Sequence variants of a minibinder against a Dietzia NTF2 family protein

The target was a nuclear transport factor 2 (NTF2) family protein from Dietzia, possibly a single domain of it. The site spanned loops, helices and strands, and combined nonpolar side chains, exposed backbone and several arginines.

Target sequence: MPTPHGPLTADDRTDILALTSRYAHALDRHDWDQLSSVFAPNARMEFAGLPPETGPAAIAAVCARALEPLEASQHLVGSPLLETLGDSVTVSSYFHAQHVRTVDGRTALFTVAGTYDDLVERRPEGWLISLRRQSVSWQAGDPRVLG

Starting binder, a helical design of 71 residues: MREERRRERREELLRQLRRLKEYMEENGGDDEDNFNSFLFFFGRYLSDDDDDDDDERIEKFRKLYEEVINE

The predicted pose of the binder on its target:
Amino acid sequence: MPTPHGPLTADDRTDILALTSRYAHALDRHDWDQLSSVFAPNARMEFAGLPPETGPAAIAAVCARALEPLEASQHLVGSPLLETLGDSVTVSSYFHAQHVRTVDGRTALFTVAGTYDDLVERRPEGWLISLRRQSVSWQAGDPRVLG
Amino acid sequence: MREERRRERREELLRQLRRLKEYMEENGGDDEDNFNSFLFFFGRYLSDDDDDDDDERIEKFRKLYEEVINE
Repeated sequence: MPTPHGPLTADDRTDILALTSRYAHALDRHDWDQLSSVFAPNARMEFAGLPPETGPAAIAAVCARALEPLEASQHLVGSPLLETLGDSVTVSSYFHAQHVRTVDGRTALFTVAGTYDDLVERRPEGWLISLRRQSVSWQAGDPRVLG
Repeated sequence: MREERRRERREELLRQLRRLKEYMEENGGDDEDNFNSFLFFFGRYLSDDDDDDDDERIEKFRKLYEEVINE
């Protein structure tokens, strides 16, 4: 049922914040269909230091390349700030992402931490991310996990 | 079949390096941030020799990256 324009409801805020939780769980579970479901059809994602990707399938392919070879990852996303922008909502969040792999017979870790700055749009099918910009604030660990 | 898969991955790696180079020429870049991100997403594409340890592989990756980005 369409909702009239107006201030964000509590249900709106819950649904918008759920996008980031669904993203994080999808990444760590390698559920690329669920990952795609949080993005609008022409969504753009700006991965730090790389050319942007357009569309849920391209975004998921980049994430899959990075994460599928790992033994484990864990994305923790939190501290969200939501602000209305016309009919859209901006969301700024912190992330901590841990990456785990065996290197030379030992568990090795690589941490990436930073921010997601999102534009979230109300669409007929619900709230979806139309732009996500990833910025890296710091990283640490064994770079052999990456490559 | 193993060799064909390695060739396809290397060709894709080179394609993505050229795409990154064009992006950096248009937008600028912080060389270390660009390298770390590229290693993160493509580092495993250069696993051509199963005998290379991880340090050797990363060094080969950086060498290829620098050859393409700085040519």

All structures and effects on binding were computed, and none was tested experimentally. Each trial made one mutation in the reference, meaning the best design up to that point, and a mutation was carried forward only if it improved on that design.

Trial 1 made Leu39Ala in the binder's second helix, where leucine had rested against target Leu146. The binder bearing it was predicted to underperform the reference. It could not be placed reliably on the target, but alanine was probably too short to cover Leu146.

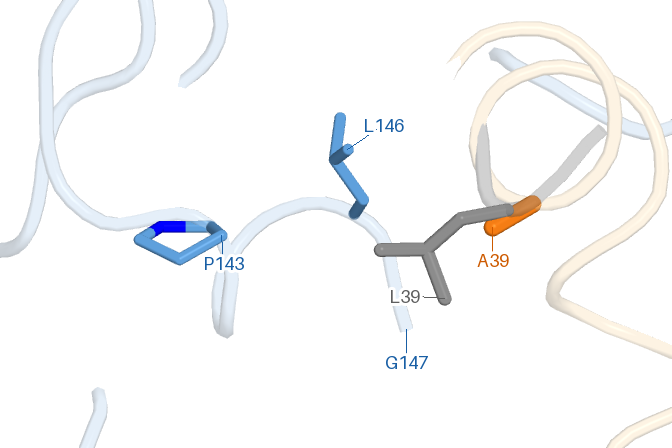
Leu39Ala, with the old side chain in gray, the new one in orange and target Pro143, Leu146 and Gly147 in blue. Only one of the repeated predictions is pictured each time, with dashes for its possible hydrogen bonds; some don't hold up in repeat predictions, and the text doesn't count them.

Trial 2, Phe41Asn, changed a second-helix residue that lay among target Phe47, Leu50, Val62 and Ala66. The variant was a worse predicted binder than the reference. Its binding geometry was uncertain, though a small polar amide likely made a poor partner for this hydrophobic patch.

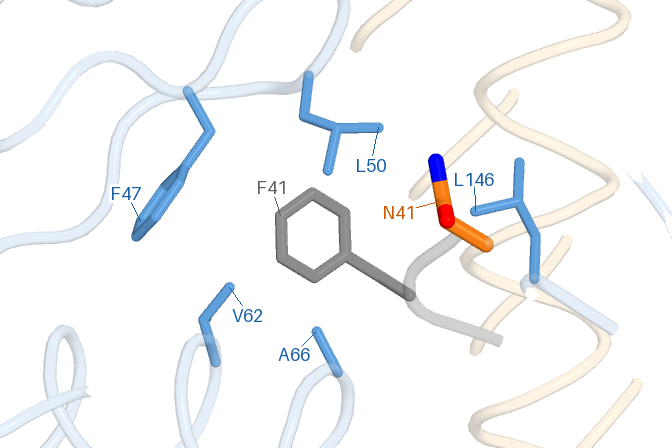
Phe41Asn, overlaid on the reference pose, with target Phe47, Leu50, Val62 and Ala66.

Trial 3 made Arg19Phe in the first helix. The arginine had touched target Pro51, hydrogen-bonded to the Pro52 backbone and formed a salt bridge with Glu53. The mutation appeared detrimental to modeled binding. No dependable pose emerged, but phenylalanine can supply neither polar interaction, which may account for the loss.

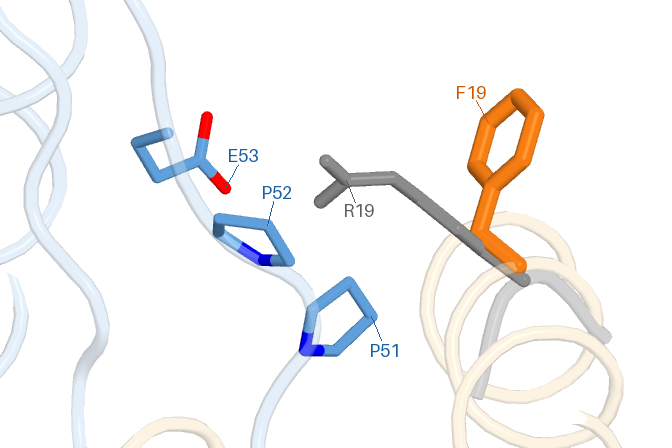
Arg19Phe, overlaid on the reference pose, with target Pro51, Pro52 and Glu53.

Trial 4, Arg44Lys, altered a second-helix residue that contacted target Pro69 and Gly147, close to the like charge of Arg101. The mutation weakened the predicted interaction and left the pose in doubt. Since lysine kept the charge, arginine's reach or its flat guanidinium group may have mattered.

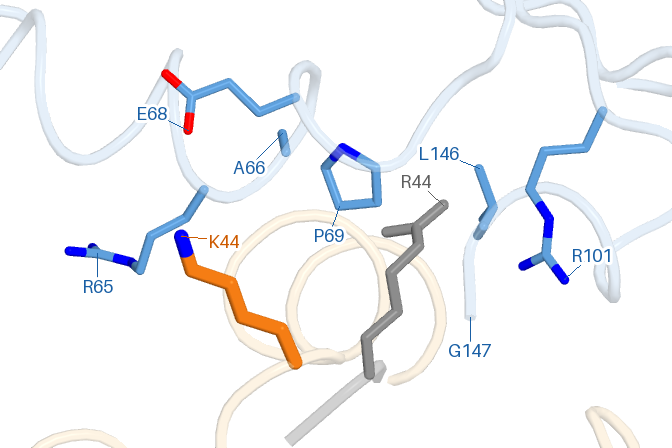
Arg44Lys with nearby target residues, including Pro69, Arg101 and Gly147.

Trial 5 made Leu39Tyr, returning to the leucine beside target Leu146. This binder was predicted to outperform the reference and replaced it. Tyrosine touched both Leu146 and Gly147, and binder Tyr45 gained a hydrogen bond to target Arg65. Together with the alanine result, this suggested that a larger side chain covered the target's C-terminal end better.

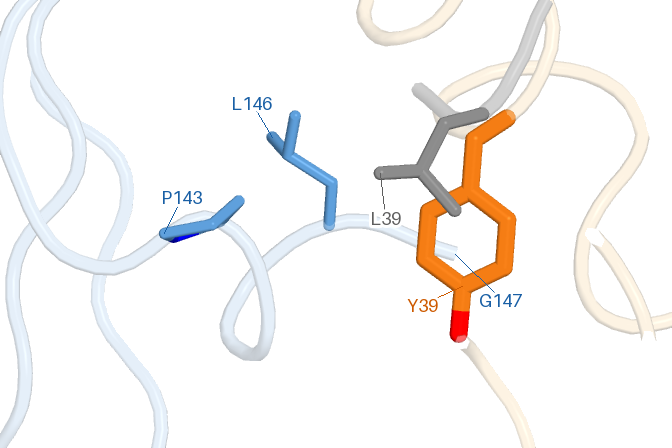
Leu39Tyr with target Pro143, Leu146 and Gly147.

Trial 6, Phe41Ile, replaced the ring that met target Phe47, Leu50, Val62 and Ala66. The variant was a better predicted binder and became the reference. Isoleucine contacted target Val62 and Arg65, binder Phe40 reached target Leu70, and the Tyr45 hydrogen bond disappeared. Unlike asparagine, isoleucine kept the position nonpolar, and its compact shape may have let the helix settle more favorably.

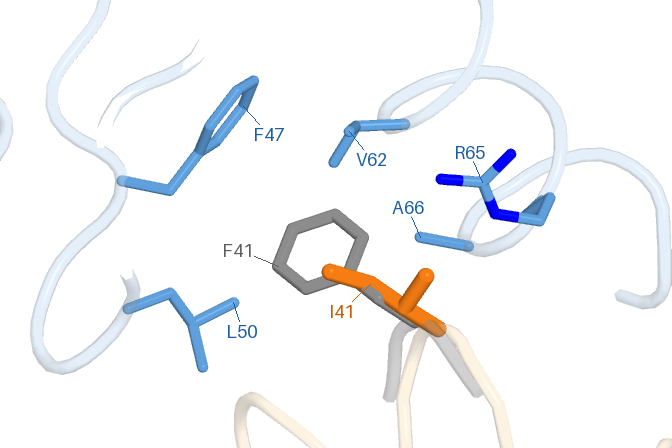
Phe41Ile with target Phe47, Leu50, Val62, Arg65 and Ala66.

Trial 7 made Arg57Met in the third helix, where the arginine had sat near the positive charge of target Arg101. The mutation appeared strongly detrimental to computed binding. Methionine made no consistent target contact, and binder Phe40 lost touch with target Leu70. Removing a like charge might have been expected to help, and the contacts did not fully explain so large a drop.

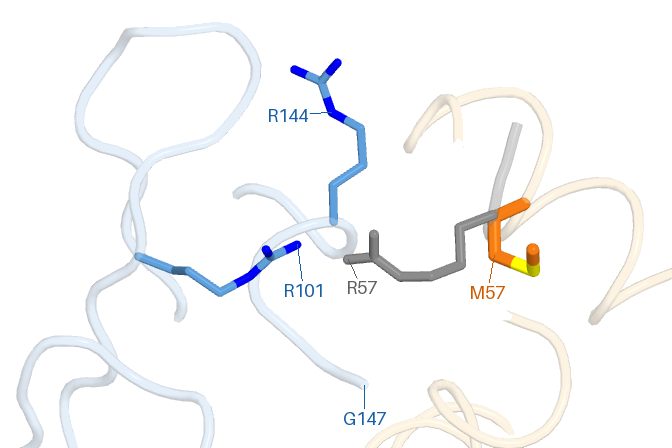
Arg57Met with target Arg101, Arg144 and Gly147.

Trial 8, Asn34Tyr, changed a second-helix residue that hydrogen-bonded to the backbone of target Gly49. It greatly weakened the predicted interaction. The model gave no trustworthy placement, but a bulky ring probably could not reproduce the short amide's close approach to the loop.

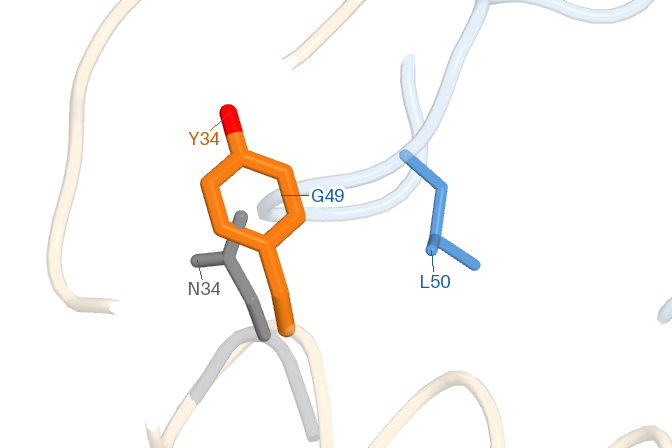
Asn34Tyr, overlaid on the reference pose, with target Gly49 and Leu50.

Trial 9 made Asp54Pro in the third helix. The aspartate had formed a salt bridge with target Arg101 and touched Val103 and Arg144. The binder bearing proline was predicted to underperform the reference. Of those contacts only Arg144 remained, although binder Asn36 gained a hydrogen bond to target Gln139. Losing the charge pair was the likely cost.

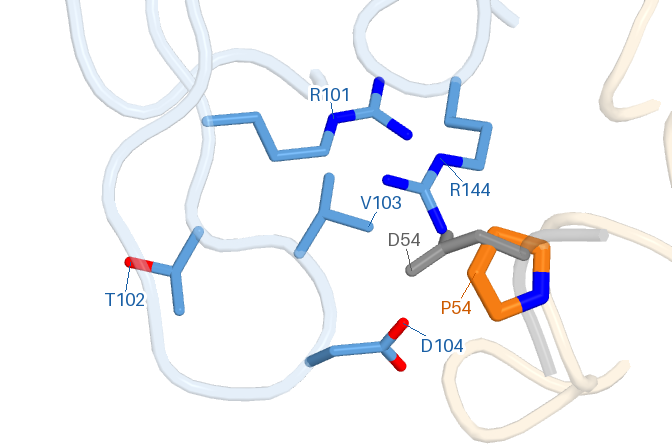
Asp54Pro with target Arg101 through Asp104, and Arg144.

Trial 10, Asp55Ile, replaced the neighboring aspartate, a salt-bridge partner of target Arg144. The variant was a much worse predicted binder than the reference. Isoleucine found no stable partner, and contacts from binder Tyr23 to target Gly49 and binder Asn36 to target Leu146 were lost. The salt bridge may have helped position the binder as a whole.

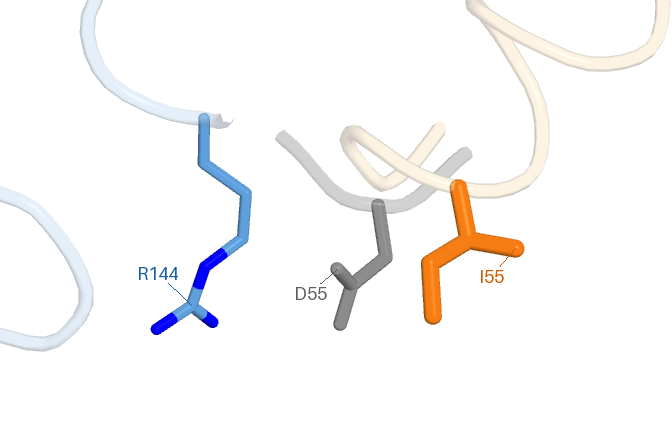
Asp55Ile with target Arg144.

Trial 11 made Gly43Thr in the second helix, where glycine had only grazed target Gly147. The mutation appeared highly detrimental to modeled binding. The resulting pose was unreliable, but there may have been no room for a branched side chain so near the target.

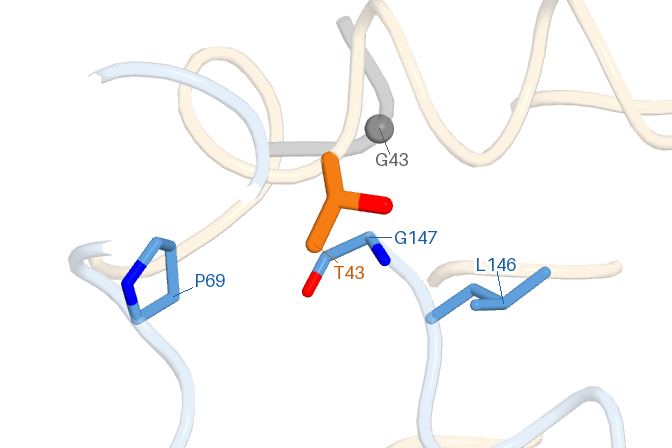
Gly43Thr, overlaid on the reference pose, with target Pro69, Leu146 and Gly147.

Trial 12, Phe40Val, changed a second-helix residue nestled among target Ala66, Leu70, His99 and Leu146. It sharply weakened the predicted interaction. No clear binding mode was found, and valine was presumably too small to fill the pocket that the ring had occupied.

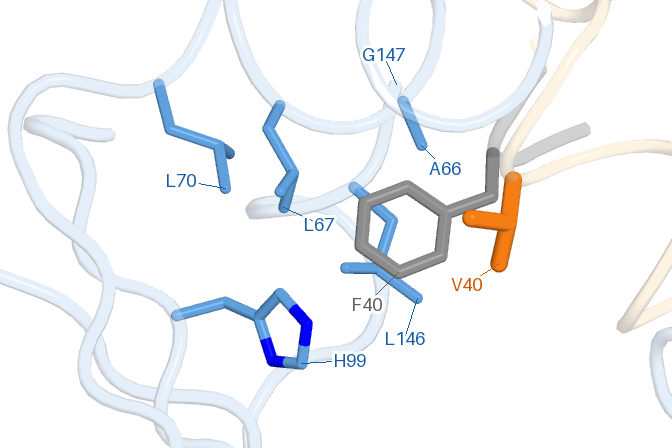
Phe40Val with target Ala66, Leu67, Leu70, His99 and Leu146.

Trial 13 made Arg44Ala. In this reference the arginine, still near target Arg101, touched Pro69 and Gly147 and also hydrogen-bonded to the Gly147 backbone. The alanine binder was predicted to underperform the reference by a wide margin, and its contacts could not be assigned with confidence. As with lysine, the result pointed to a need for arginine's length and hydrogen-bonding geometry.

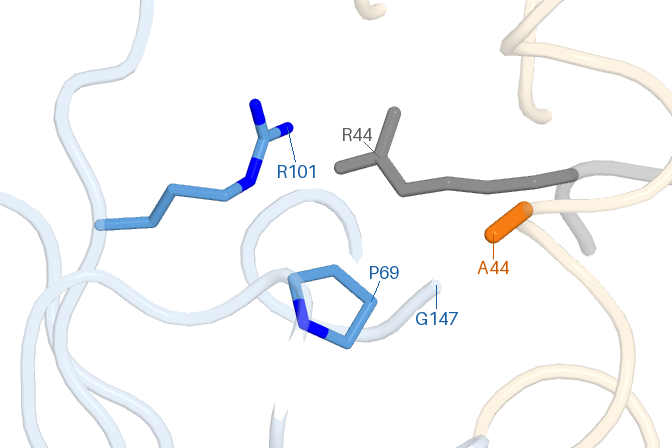
Arg44Ala with target Pro69, Arg101 and Gly147.

Trial 14, Tyr23Leu, replaced a first-helix ring lying along target Gly49, Leu50 and Pro51. The variant was a far worse predicted binder than the reference. Its placement was uncertain, but a broad aromatic face probably suited this proline-containing loop better than a branched aliphatic chain did.

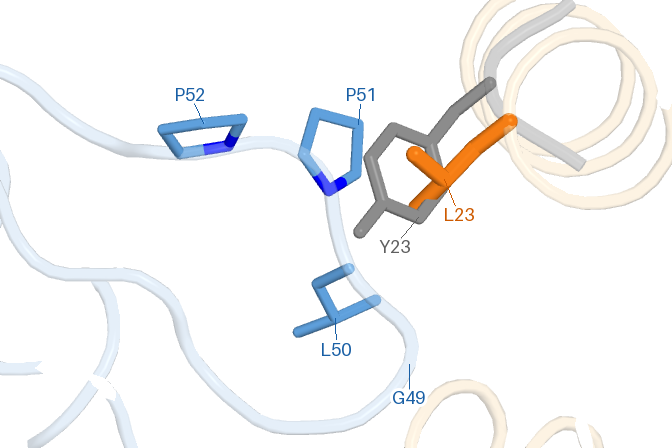
Tyr23Leu with target Gly49, Leu50, Pro51 and Pro52.

Trial 15 made Asp33Leu early in the second helix, where aspartate had hydrogen-bonded to target Gln139. The mutation appeared highly beneficial to computed binding and was carried forward. Leucine lay against target Ala48, Gly49 and Val136, and binder Asn36 took over the bond to Gln139, while binder Tyr23 lost its Gly49 contact. The gain likely came from covering nonpolar surface while Gln139 still had a partner.

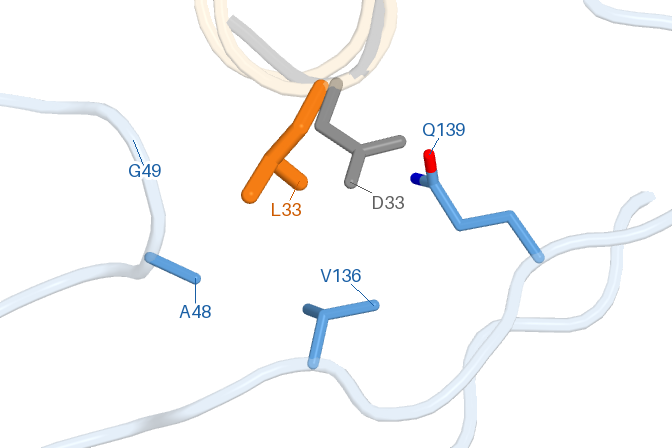
Asp33Leu with target Ala48, Gly49, Val136 and Gln139.

Trial 16, Tyr45Gln, altered a second-helix residue that leaned on target Arg65. It greatly weakened the predicted interaction. The complex was not modeled with confidence, but glutamine may have been a poor substitute for a ring, which offers arginine a broad surface to lie against.

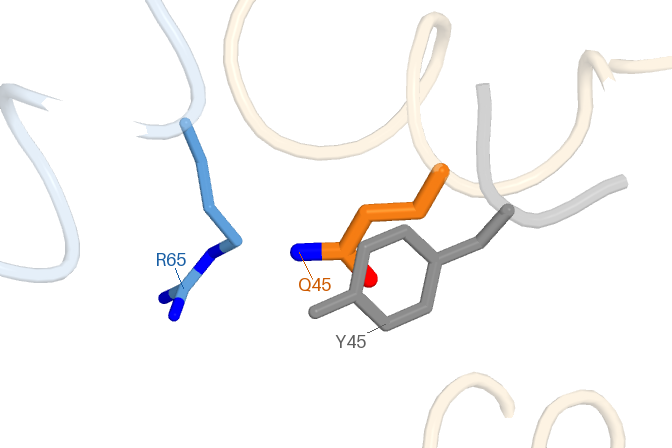
Tyr45Gln, overlaid on the reference pose, with target Arg65.

Trial 17 made Phe38Trp in the second helix, where phenylalanine had contacted target Leu50. This binder was predicted to fall far short of the reference. Tryptophan still touched Leu50 and binder Ile41 gained target Ala66, but binder Arg19 lost its hydrogen bond to target Pro52, and binder Leu33 lost target Ala48 and Gly49. The larger ring may have wedged the binder away from that loop.

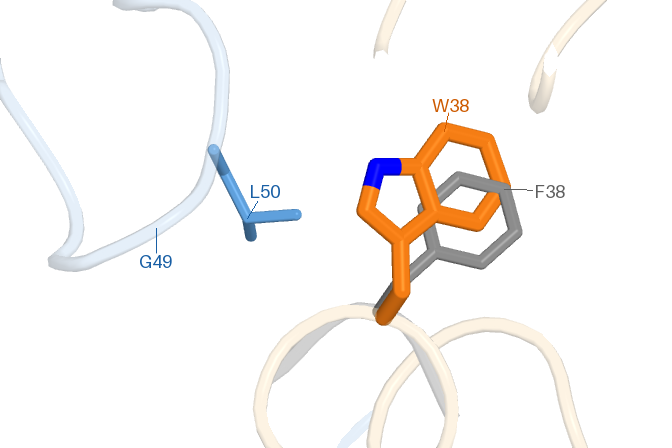
Phe38Trp with target Gly49 and Leu50.

The best design overall came from trial 15 and carried Asp33Leu, Leu39Tyr and Phe41Ile. It was predicted to bind far better than the starting design, and its interface was modeled with confidence.

Final sequence: MREERRRERREELLRQLRRLKEYMEENGGDDELNFNSFYFIFGRYLSDDDDDDDDERIEKFRKLYEEVINE

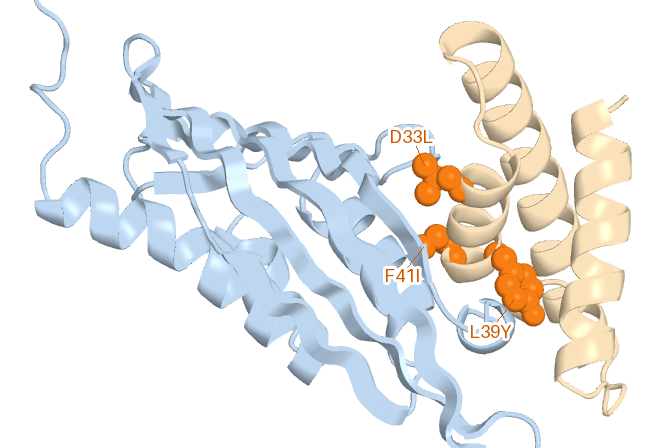
The final complex, with the target in pale blue, the binder in pale orange and the side chains from Asp33Leu, Leu39Tyr and Phe41Ile as orange spheres.

The predictions favored a binder whose second helix presented a mostly nonpolar face. Phe40 filled the pocket formed by target Ala66, Leu67, Leu70, His99 and Leu146. Around it, the preferred residues were leucine at 33 beside target Val136, phenylalanine at 38 on Leu50, tyrosine at 39 over Leu146, isoleucine at 41 against Val62, and tyrosine at 45 on Arg65. Binder Arg19, Tyr23 and Asn34 held the target's Gly49 to Glu53 loop through a salt bridge, aromatic packing and backbone hydrogen bonds. Aspartates at binder positions 54 and 55 paired with target Arg101 and Arg144, and arginines were favored at 44 and 57 despite the like charge nearby.

The predictions disfavored shrinking the side chains at 39, 40 or 44, putting a small polar residue at 41, removing the rings at 23 or 45, and giving up any of the salt bridges. They also disfavored added bulk at 34, 38 and 43, where the fit seemed to be close already.